# Designing a minibinder against a bacterial FAD-binding FR-type domain-containing protein

Target sequence: MTLATPRTRILHLDVRAAEFAFTAGQAVMLGLRGSPLRKPYSIASAPWEVETSGVMQLLVQVEDNGGLDPHLERAAPGTPLDIDGPFGSFGLPAAAMDRPPLFVAGGTGIAPLRSMLMQHLARAVTQPIAVVYSARAVDEFAFRAELAALESAGRIATYFTVTREEPADWPGRRGRISLEMLQEALPSSESVCLVCGPPQLVEDTRALLAQLGVGASQVLVEQY

Starting binder sequence: MELLKEIEYLGYRVDEYRKDGKKYLSAFDANGKEIARAQISSKNTSQRALKIMAEIAAKRAAE

Folding the sequences together gives this model.
């Protein structure tokens, strides 16, 4: 398990023995072997990453005291876990693979979107890709270094916004996701938009995209 | 038993409820038969978690 942000961790699951197959955007139900407790997690790894490494990444929240949720409290490297899945229909549809995607994330909602992004980038992609990512504070962006590297390589455009706390020298944006931000980020009127995060973020983003003329069928959501 | 939330998805009724101090999600078919149950500890149950219970029930019905 590795640190992602102060309030999250990246759990690395060895799934080689399970022959686990999934599509980008799907989730699993996870718990300790022998425990009745279960919790869902969106898979943060792309399918090709799991095929290559045998390791599946999940973005997990930590309790206010820095401890993991009870269903993972006793987990250590090599601890047996029960995984059931894949579940969910959230994902980049085959019919939309040639449309420029816009990914909109709040908090841990980045997890399924990272899976979709990394899977999509494995194709010979020529259209623009945009990622809008909202977090409470500058240190709450999971996978930030990876996303910044992709932008530096010319693979994606990123739009980070902080809603509660930022240092005075923060080079990114401030405030909740706005119409202006989405208008700037949206690659095309024909874009497919994948939105995942807290209920308020999803509802607001959906409404703002409608104001920009993005059709409801172009917007796919997963609400946490 | 205290019912906290209920949805319908994929033809299954999914209830979030508390019983004997523990919290559960259960999926029921059209006849009211419980097809799947999971014990959870989350204070706030996501819409995704409820939908996954319906998917588990559907998977079991196909077996």
């Amino acid at each position: 398990m590795t640190l992602a942000t102060p309030r999250t961790r990246i759990l690395h699951l060895d799934v080689r023995a399970a022959e686990f197959a999934f599509t980008a955007g799907q989730a699993v139900m996870l718990g300790l072997r022998g425990s009745p407790l279960r919790k869902p997690y969106s898979i943060a790894s792309a399918p090709w990453e799991v095929e290559t490494s045998g390791v599946m990444q999940l973005l997990v929240q930590v309790e206010d005291n820095g401890g993991l949720d009870p269903h993972l409290e006793r987990a250590a490297p090599g601890t047996p876990l029960d995984i059931d899945g894949p579940f969910g229909s959230f994902g980049l549809p085959a019919a939309a693979m040639d449309r420029p995607p816009l990914f909109v994330a709040g908090g841990t909602g980045i997890a399924p979107l990272r899976s979709m992004l990394m899977q999509h980038l494995a194709r010979a992609v020529t259209q623009p890709i945009a990622v809008v990512y909202s977090a409470r504070a500058v240190d709450e962006f999971a996978f930030r270094a990876e996303l910044a590297a992709l932008e530096s390589a010319g693979r994606i455009a990123t739009y980070f916004t902080v809603t509660r706390e930022e240092p005075a020298d923060w080079p990114g944006r401030r405030g909740r996701i706005s119409l202006e931000m989405l208008q700037e980020a949206l690659p095309s009127s024909e874009s497919v938009c994948l939105v995942c995060g807290p209920p308020q973020l999803v509802e607001d983003t959906r409404a703002l995209l409608a104001q920009l003329g993005v059709g409801a069928s172009q917007v796919l959501v997963e609400q946490y | 038993m205290e019912l906290l939330k209920e949805i319908e998805y994929l033809g299954y009724r999914v209830d979030e409820y508390r019983k004997d101090g523990k919290k559960y999600l259960s999926a029921f078919d059209a006849n009211g038969k419980e097809i799947a149950r999971a014990q959870i500890s989350s204070k706030n149950t996501s819409q995704r978690a409820l939908k996954i219970m319906a998917e588990i029930a559907a998977k079991r019905a196909a077996e």

All structures here are computed, and every effect on binding is judged from those models rather than measured.

## Ile52Met

The first candidate, Ile52Met in the binder's helix, is expected to be a weaker binder than the starting design, which serves as the baseline. Ile52 rests against the target's Phe87, in a loop. With methionine, the complex has no reliable modelled arrangement, so the new contacts cannot be read. Both side chains are hydrophobic, which suggests that isoleucine's compact, branched shape matters here. The baseline keeps Ile52.

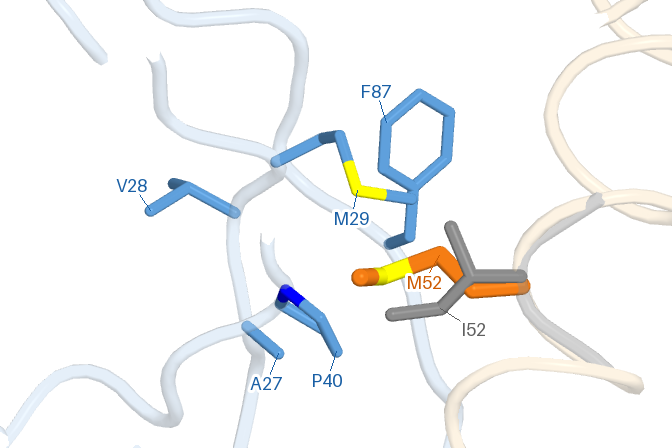
Ile52Met near target Met29, Pro40 and Phe87, with the old side chain in gray, the new one in orange and the target's residues in blue. Throughout, dashed lines are the polar contacts of just the one model drawn; the discussion ignores those that don't recur across predictions.

## Ala49Arg

Ala49Arg, in the same helix, is predicted to be tolerated, with no clear change in binding. Alanine touches the target's Pro40, and the longer arginine also reaches target Met29. Elsewhere, binder Arg48 gains packing and a hydrogen bond with Pro40, and binder Ile52 meets Met29. However, binder Gln39 loses its contact with target Pro36 and its backbone hydrogen bond to target Arg38. These gains and losses may cancel, and the edit is not carried forward.

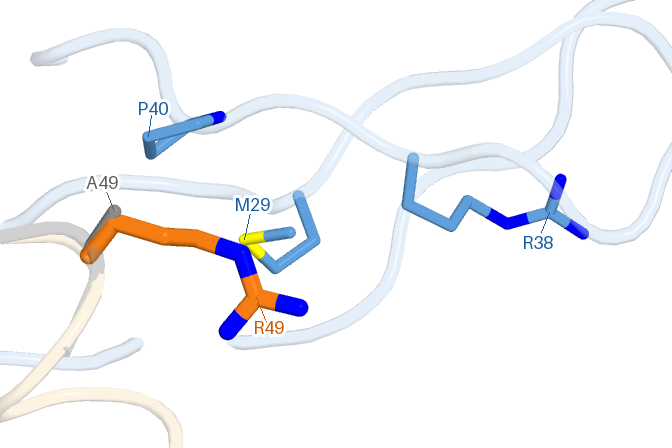
Ala49Arg with target Met29, Arg38 and Pro40.

## Ala49Met

Ala49Met, at the same helical position, is predicted to be severely damaging. Alanine's contact with target Pro40 gives way to a complex that cannot be modelled with confidence. Size alone is an unlikely cause, since the longer arginine is accommodated, and the contacts do not explain the difference. Ala49 stays.

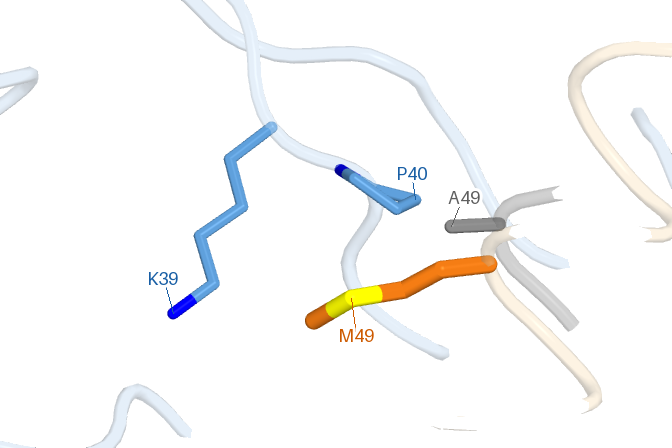
Ala49Met beside target Lys39 and Pro40.

## Ala62Ser

Near the end of the binder's helix, Ala62Ser is predicted to be tolerated, leaving binding about the same. Neither residue makes a lasting contact with the target, so the added hydroxyl presumably has nothing to offer the interface. The baseline is unchanged.

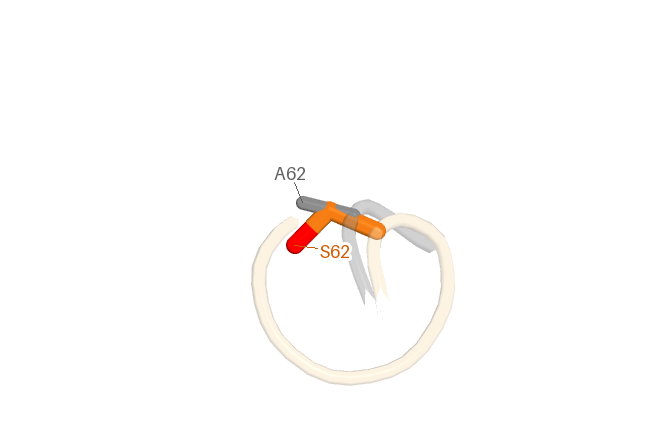
Ala62Ser, with no target residue close enough to be drawn.

## Ile56Ala

With Ile56Ala, the design is expected to be a weaker binder. Ile56 lies a helical turn beyond Ile52 and leans on the same target ring, Phe87. The alanine variant has no dependable pose. Cutting the side chain back to a methyl group probably removes hydrophobic cover from that ring, and the baseline retains isoleucine.

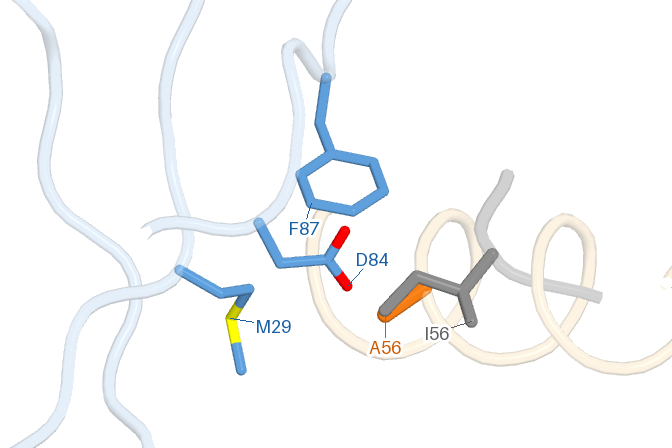
Ile56Ala with target Met29, Asp84 and Phe87.

## Ser41Lys

The loop edit Ser41Lys is predicted to be tolerated, with little effect either way. The binder's serine only grazes target Leu37 and Pro70, whereas lysine packs against both, as its long hydrocarbon stem allows. Binder Arg48 also gains a hydrogen bond to the backbone of target Pro40, and binder Ile52 comes against that proline. The added contact brings no clear predicted benefit, so the edit is set aside.

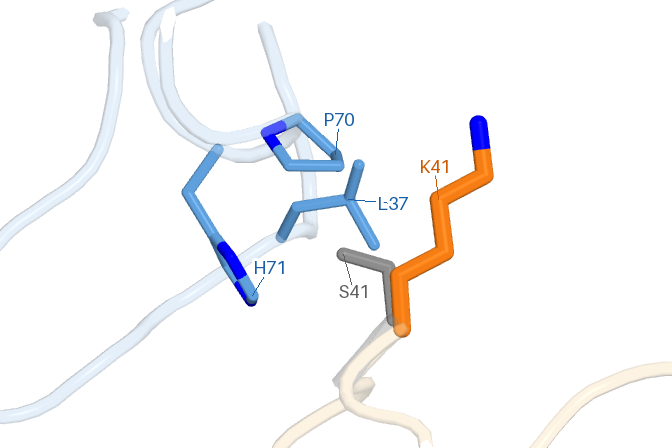
Ser41Lys near target Leu37, Pro70 and His71.

## Glu55Thr

A much weaker binder is expected from Glu55Thr, in the helix. Glu55 lies against target Phe87 and hydrogen-bonds to the backbone of target Gly88. With threonine, the binder has no trustworthy placement on the target. Threonine is shorter and branches at its beta carbon, so it may both fall short of this target loop and sit poorly in a helix. The baseline keeps glutamate.

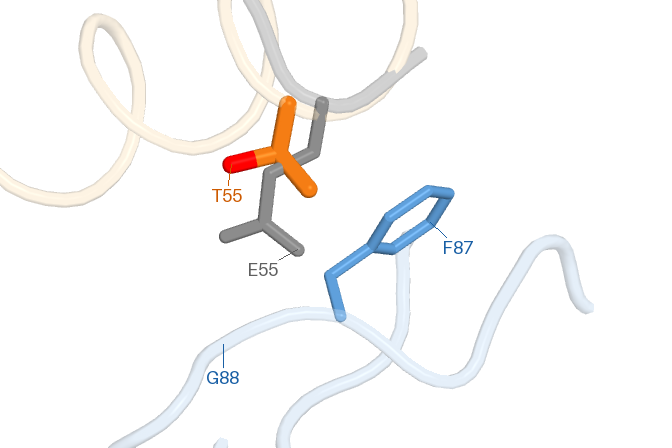
Glu55Thr beside target Phe87 and Gly88.

## Arg48Phe

With Arg48Phe, early in the helix, the design is expected to be a much stronger binder. Arginine hydrogen-bonds to target Ser42 and packs against target Glu222 and Tyr224. Phenylalanine gives up that bond, keeps the packing, and also settles against target Ala27, Pro40 and Tyr41. Its backbone now forms a hydrogen bond with the backbone of target Gln223. Further along, binder Ile52 meets Pro40 and binder Glu55 packs against target Gly88.

The likely lesson is that this largely nonpolar site suits a flat hydrophobic ring better than a flexible, charged chain. This candidate becomes the baseline.

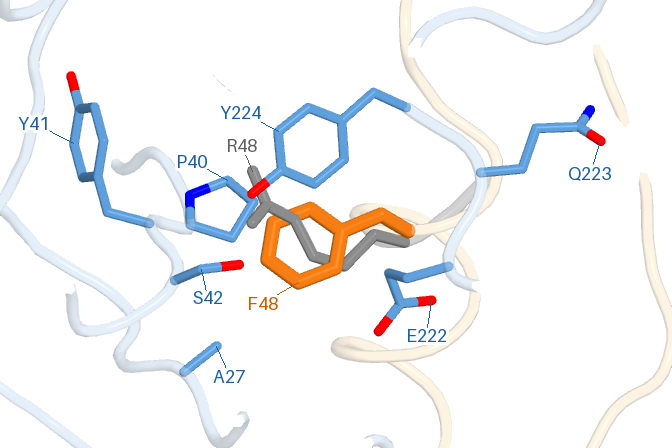
Arg48Phe among target Ala27, Pro40, Tyr41, Ser42, Glu222, Gln223 and Tyr224.

## Ser41Phe

Ser41Phe, in the binder's loop, is predicted to be damaging. In the current baseline, serine touches target Leu37. Phenylalanine keeps that contact and spreads onto target Lys39, Asp69, Pro70 and His71. Several of these neighbours are charged or polar, and a rigid ring may shield them from water without satisfying them, something the flexible lysine could avoid. A broader contact need not be a better one, and Ser41 remains.

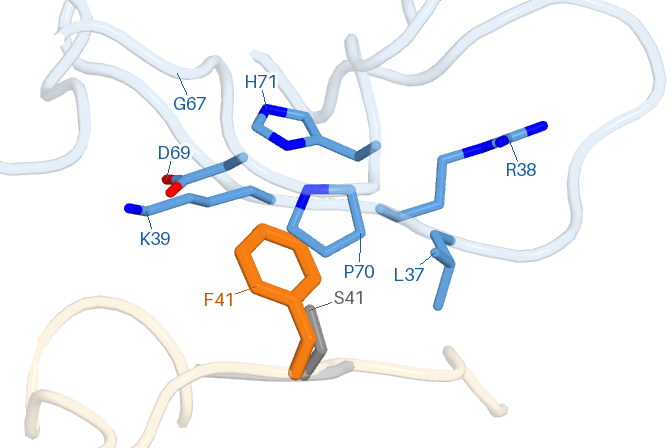
Ser41Phe with target Leu37, Lys39, Asp69, Pro70 and His71.

## Phe48His

Changing the helix by Phe48His is expected to give a weaker binder. Histidine preserves the packing on target Glu222 and Tyr224 and the backbone bond to target Gln223, but loses phenylalanine's contacts with target Ala27, Pro40 and Tyr41. Its smaller, more polar ring appears to leave the hydrophobic side of the site unfilled. The baseline holds on to Phe48.

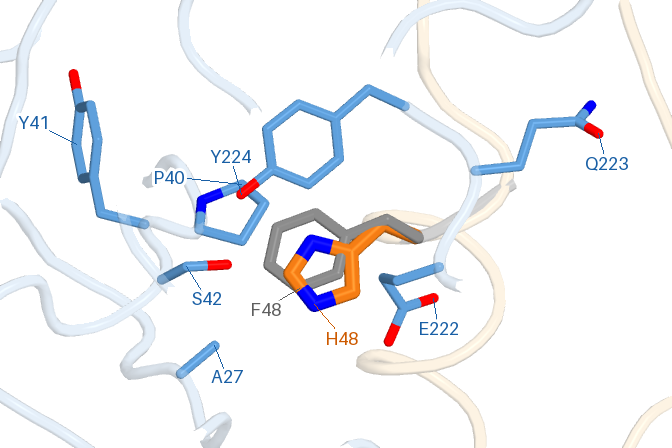
Phe48His among target Ala27, Pro40, Tyr41, Glu222, Gln223 and Tyr224.

## Glu55Phe

The helix edit Glu55Phe is predicted to be advantageous. Glutamate packs against target Phe87 and Gly88 and hydrogen-bonds to the Gly88 backbone. Phenylalanine cannot make that bond, but it keeps the packing and extends to target Ser89. Glycine leaves the loop's backbone exposed, and a flat ring may cover this surface and the neighbouring Phe87 well enough to outweigh the lost bond. Phe55 joins Phe48 in the baseline.

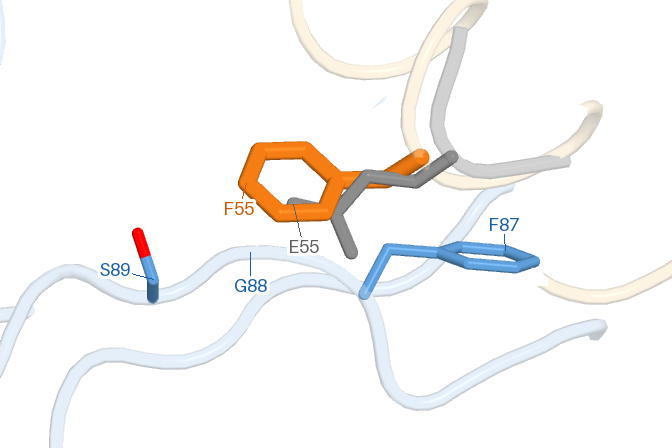
Glu55Phe against target Phe87, Gly88 and Ser89.

## Ala38Trp

In the binder's fourth strand, Ala38Trp is predicted to be highly damaging. Alanine only brushes target Met29 and Arg38. Tryptophan presses against both, reaches target Lys39 and Pro40, and hydrogen-bonds to the backbone of target Arg38. Binder Ile52 and Ile56 gain contact with Met29, while binder Ser41 loses target Leu37. The mostly added contacts do not explain the result, though the bulky indole may disturb how the strand and helix sit together on the target. The edit is dropped.

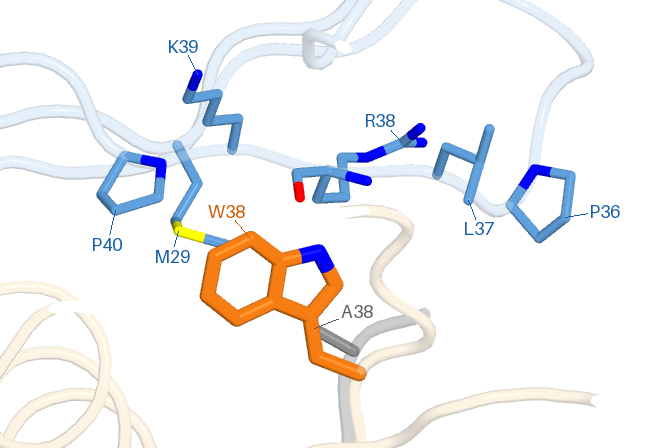
Ala38Trp near target Met29, Leu37, Arg38, Lys39 and Pro40.

## Phe55Ile

The helix variant Phe55Ile is expected to be a far weaker binder. Isoleucine still touches target Phe87 and Gly88 but no longer reaches Ser89. Binder Ile52 gains target Met29, while binder Phe48 loses its backbone bond to target Gln223, hinting that the helix shifts.

Hydrophobicity alone seems insufficient at position 55. Isoleucine and threonine are both short and beta-branched, whereas glutamate and phenylalanine extend further before they branch, which may be what this position needs. The baseline keeps Phe55.

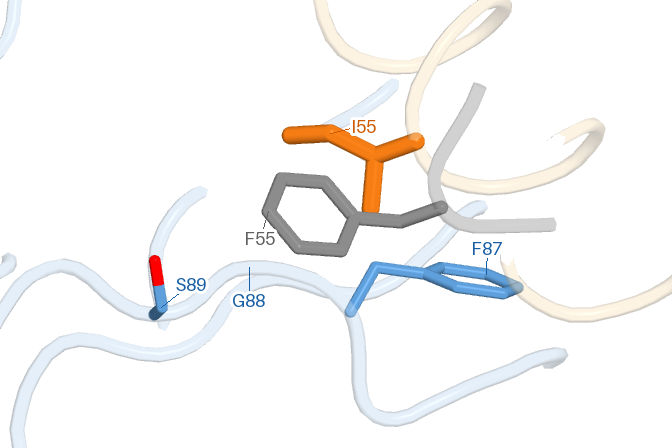
Phe55Ile beside target Phe87, Gly88 and Ser89.

## Phe48Trp

Phe48Trp, in the helix, is predicted to be strongly damaging. Like phenylalanine, tryptophan packs against target Ala27, Pro40, Tyr41, Glu222 and Tyr224. It adds a hydrogen bond to Glu222, but the backbone bond to target Gln223 disappears. The larger ring may overfill the site and hold the binder's backbone away from that target strand. Phenylalanine is retained.

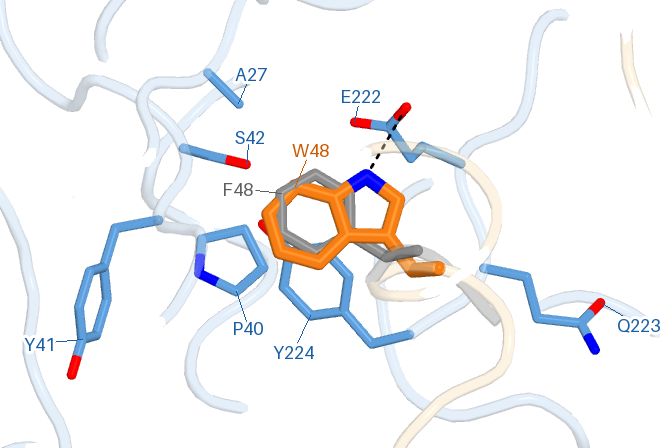
Phe48Trp among target Ala27, Pro40, Tyr41, Glu222, Gln223 and Tyr224.

## Gln39Trp

A far weaker binder is expected when Gln39Trp is made in the fourth strand. Glutamine and tryptophan both lie against target Pro36 and Leu37, and both keep the backbone hydrogen bond with target Arg38. The contacts therefore offer no explanation, beyond showing that the extra bulk finds no new partner. Gln39 stays in the baseline.

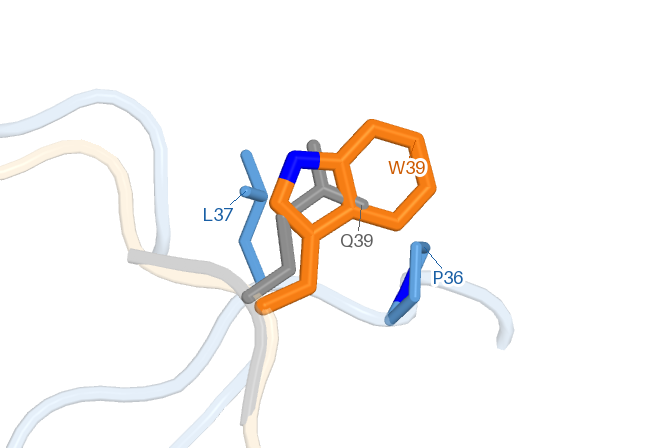
Gln39Trp next to target Pro36 and Leu37.

## Phe48Met

The helix edit Phe48Met is predicted to be very damaging. Phenylalanine sits among target Ala27, Pro40, Tyr41, Glu222 and Tyr224 and makes the backbone bond to target Gln223, while methionine yields no convincing model of the complex. A flexible hydrophobic chain apparently cannot replace the ring. Together with arginine, histidine and tryptophan, this suggests a site that selects for shape, size and nonpolar character at once. The edit is not kept.

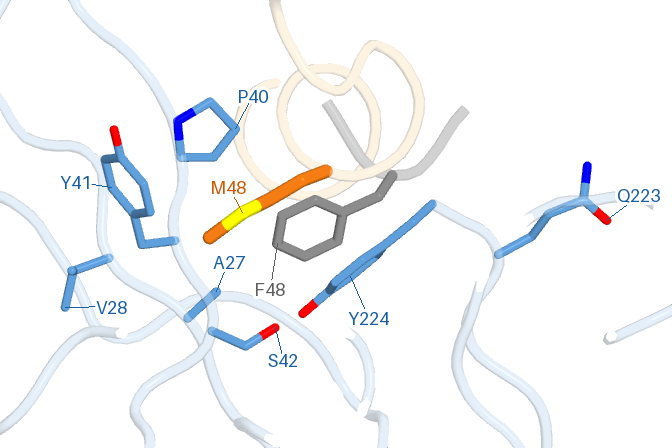
Phe48Met, laid onto the earlier design's pose, with target Ala27, Pro40, Tyr41, Gln223 and Tyr224.

## The final design

The best design carries Arg48Phe and Glu55Phe. It is expected to be a much stronger binder than the starting design, and its interface is modelled with confidence.

Final binder sequence: MELLKEIEYLGYRVDEYRKDGKKYLSAFDANGKEIARAQISSKNTSQFALKIMAFIAAKRAAE

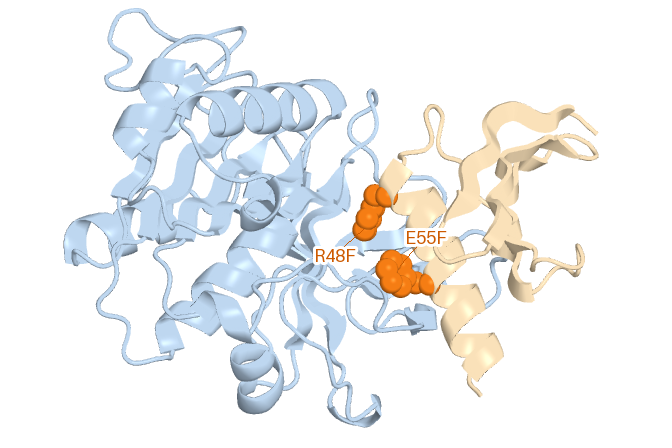
The whole final complex, with the target in pale blue, the binder in pale orange and the side chains that differ from the start as orange spheres.

## What this target wants from a binder

The predictions favor a helix with a phenylalanine anchor at each end of a hydrophobic stretch. Binder Phe48, the source of the larger predicted gain, fills the site formed by target Ala27, Pro40, Tyr41, Glu222 and Tyr224 while its backbone bonds to Gln223. Binder Phe55 covers the target loop from Phe87 to Ser89. Binder Ile52 and Ile56 add packing on Phe87, and Ile52 and Ala49 rest on target Pro40.

Around this core, the models favor keeping binder Gln39, whose backbone pairs with target Arg38, a small residue at binder position 38, and serine or lysine at binder position 41. Binder Ser46 touches target Tyr224, and binder Lys59 packs on target Phe87 and bonds to the Gly85 backbone, but neither is tested by an edit.

In the binder, the predictions argue against arginine, histidine, tryptophan or methionine at 48, short beta-branched residues at 55, methionine at 49 or 52, and trimming Ile56 to alanine. They also disfavor tryptophan at 38 or 39 and phenylalanine at 41. Aromatic rings are favored where their size and shape match the target, at binder positions 48 and 55, and extra bulk on the neighbouring strand and loop brings no predicted gain.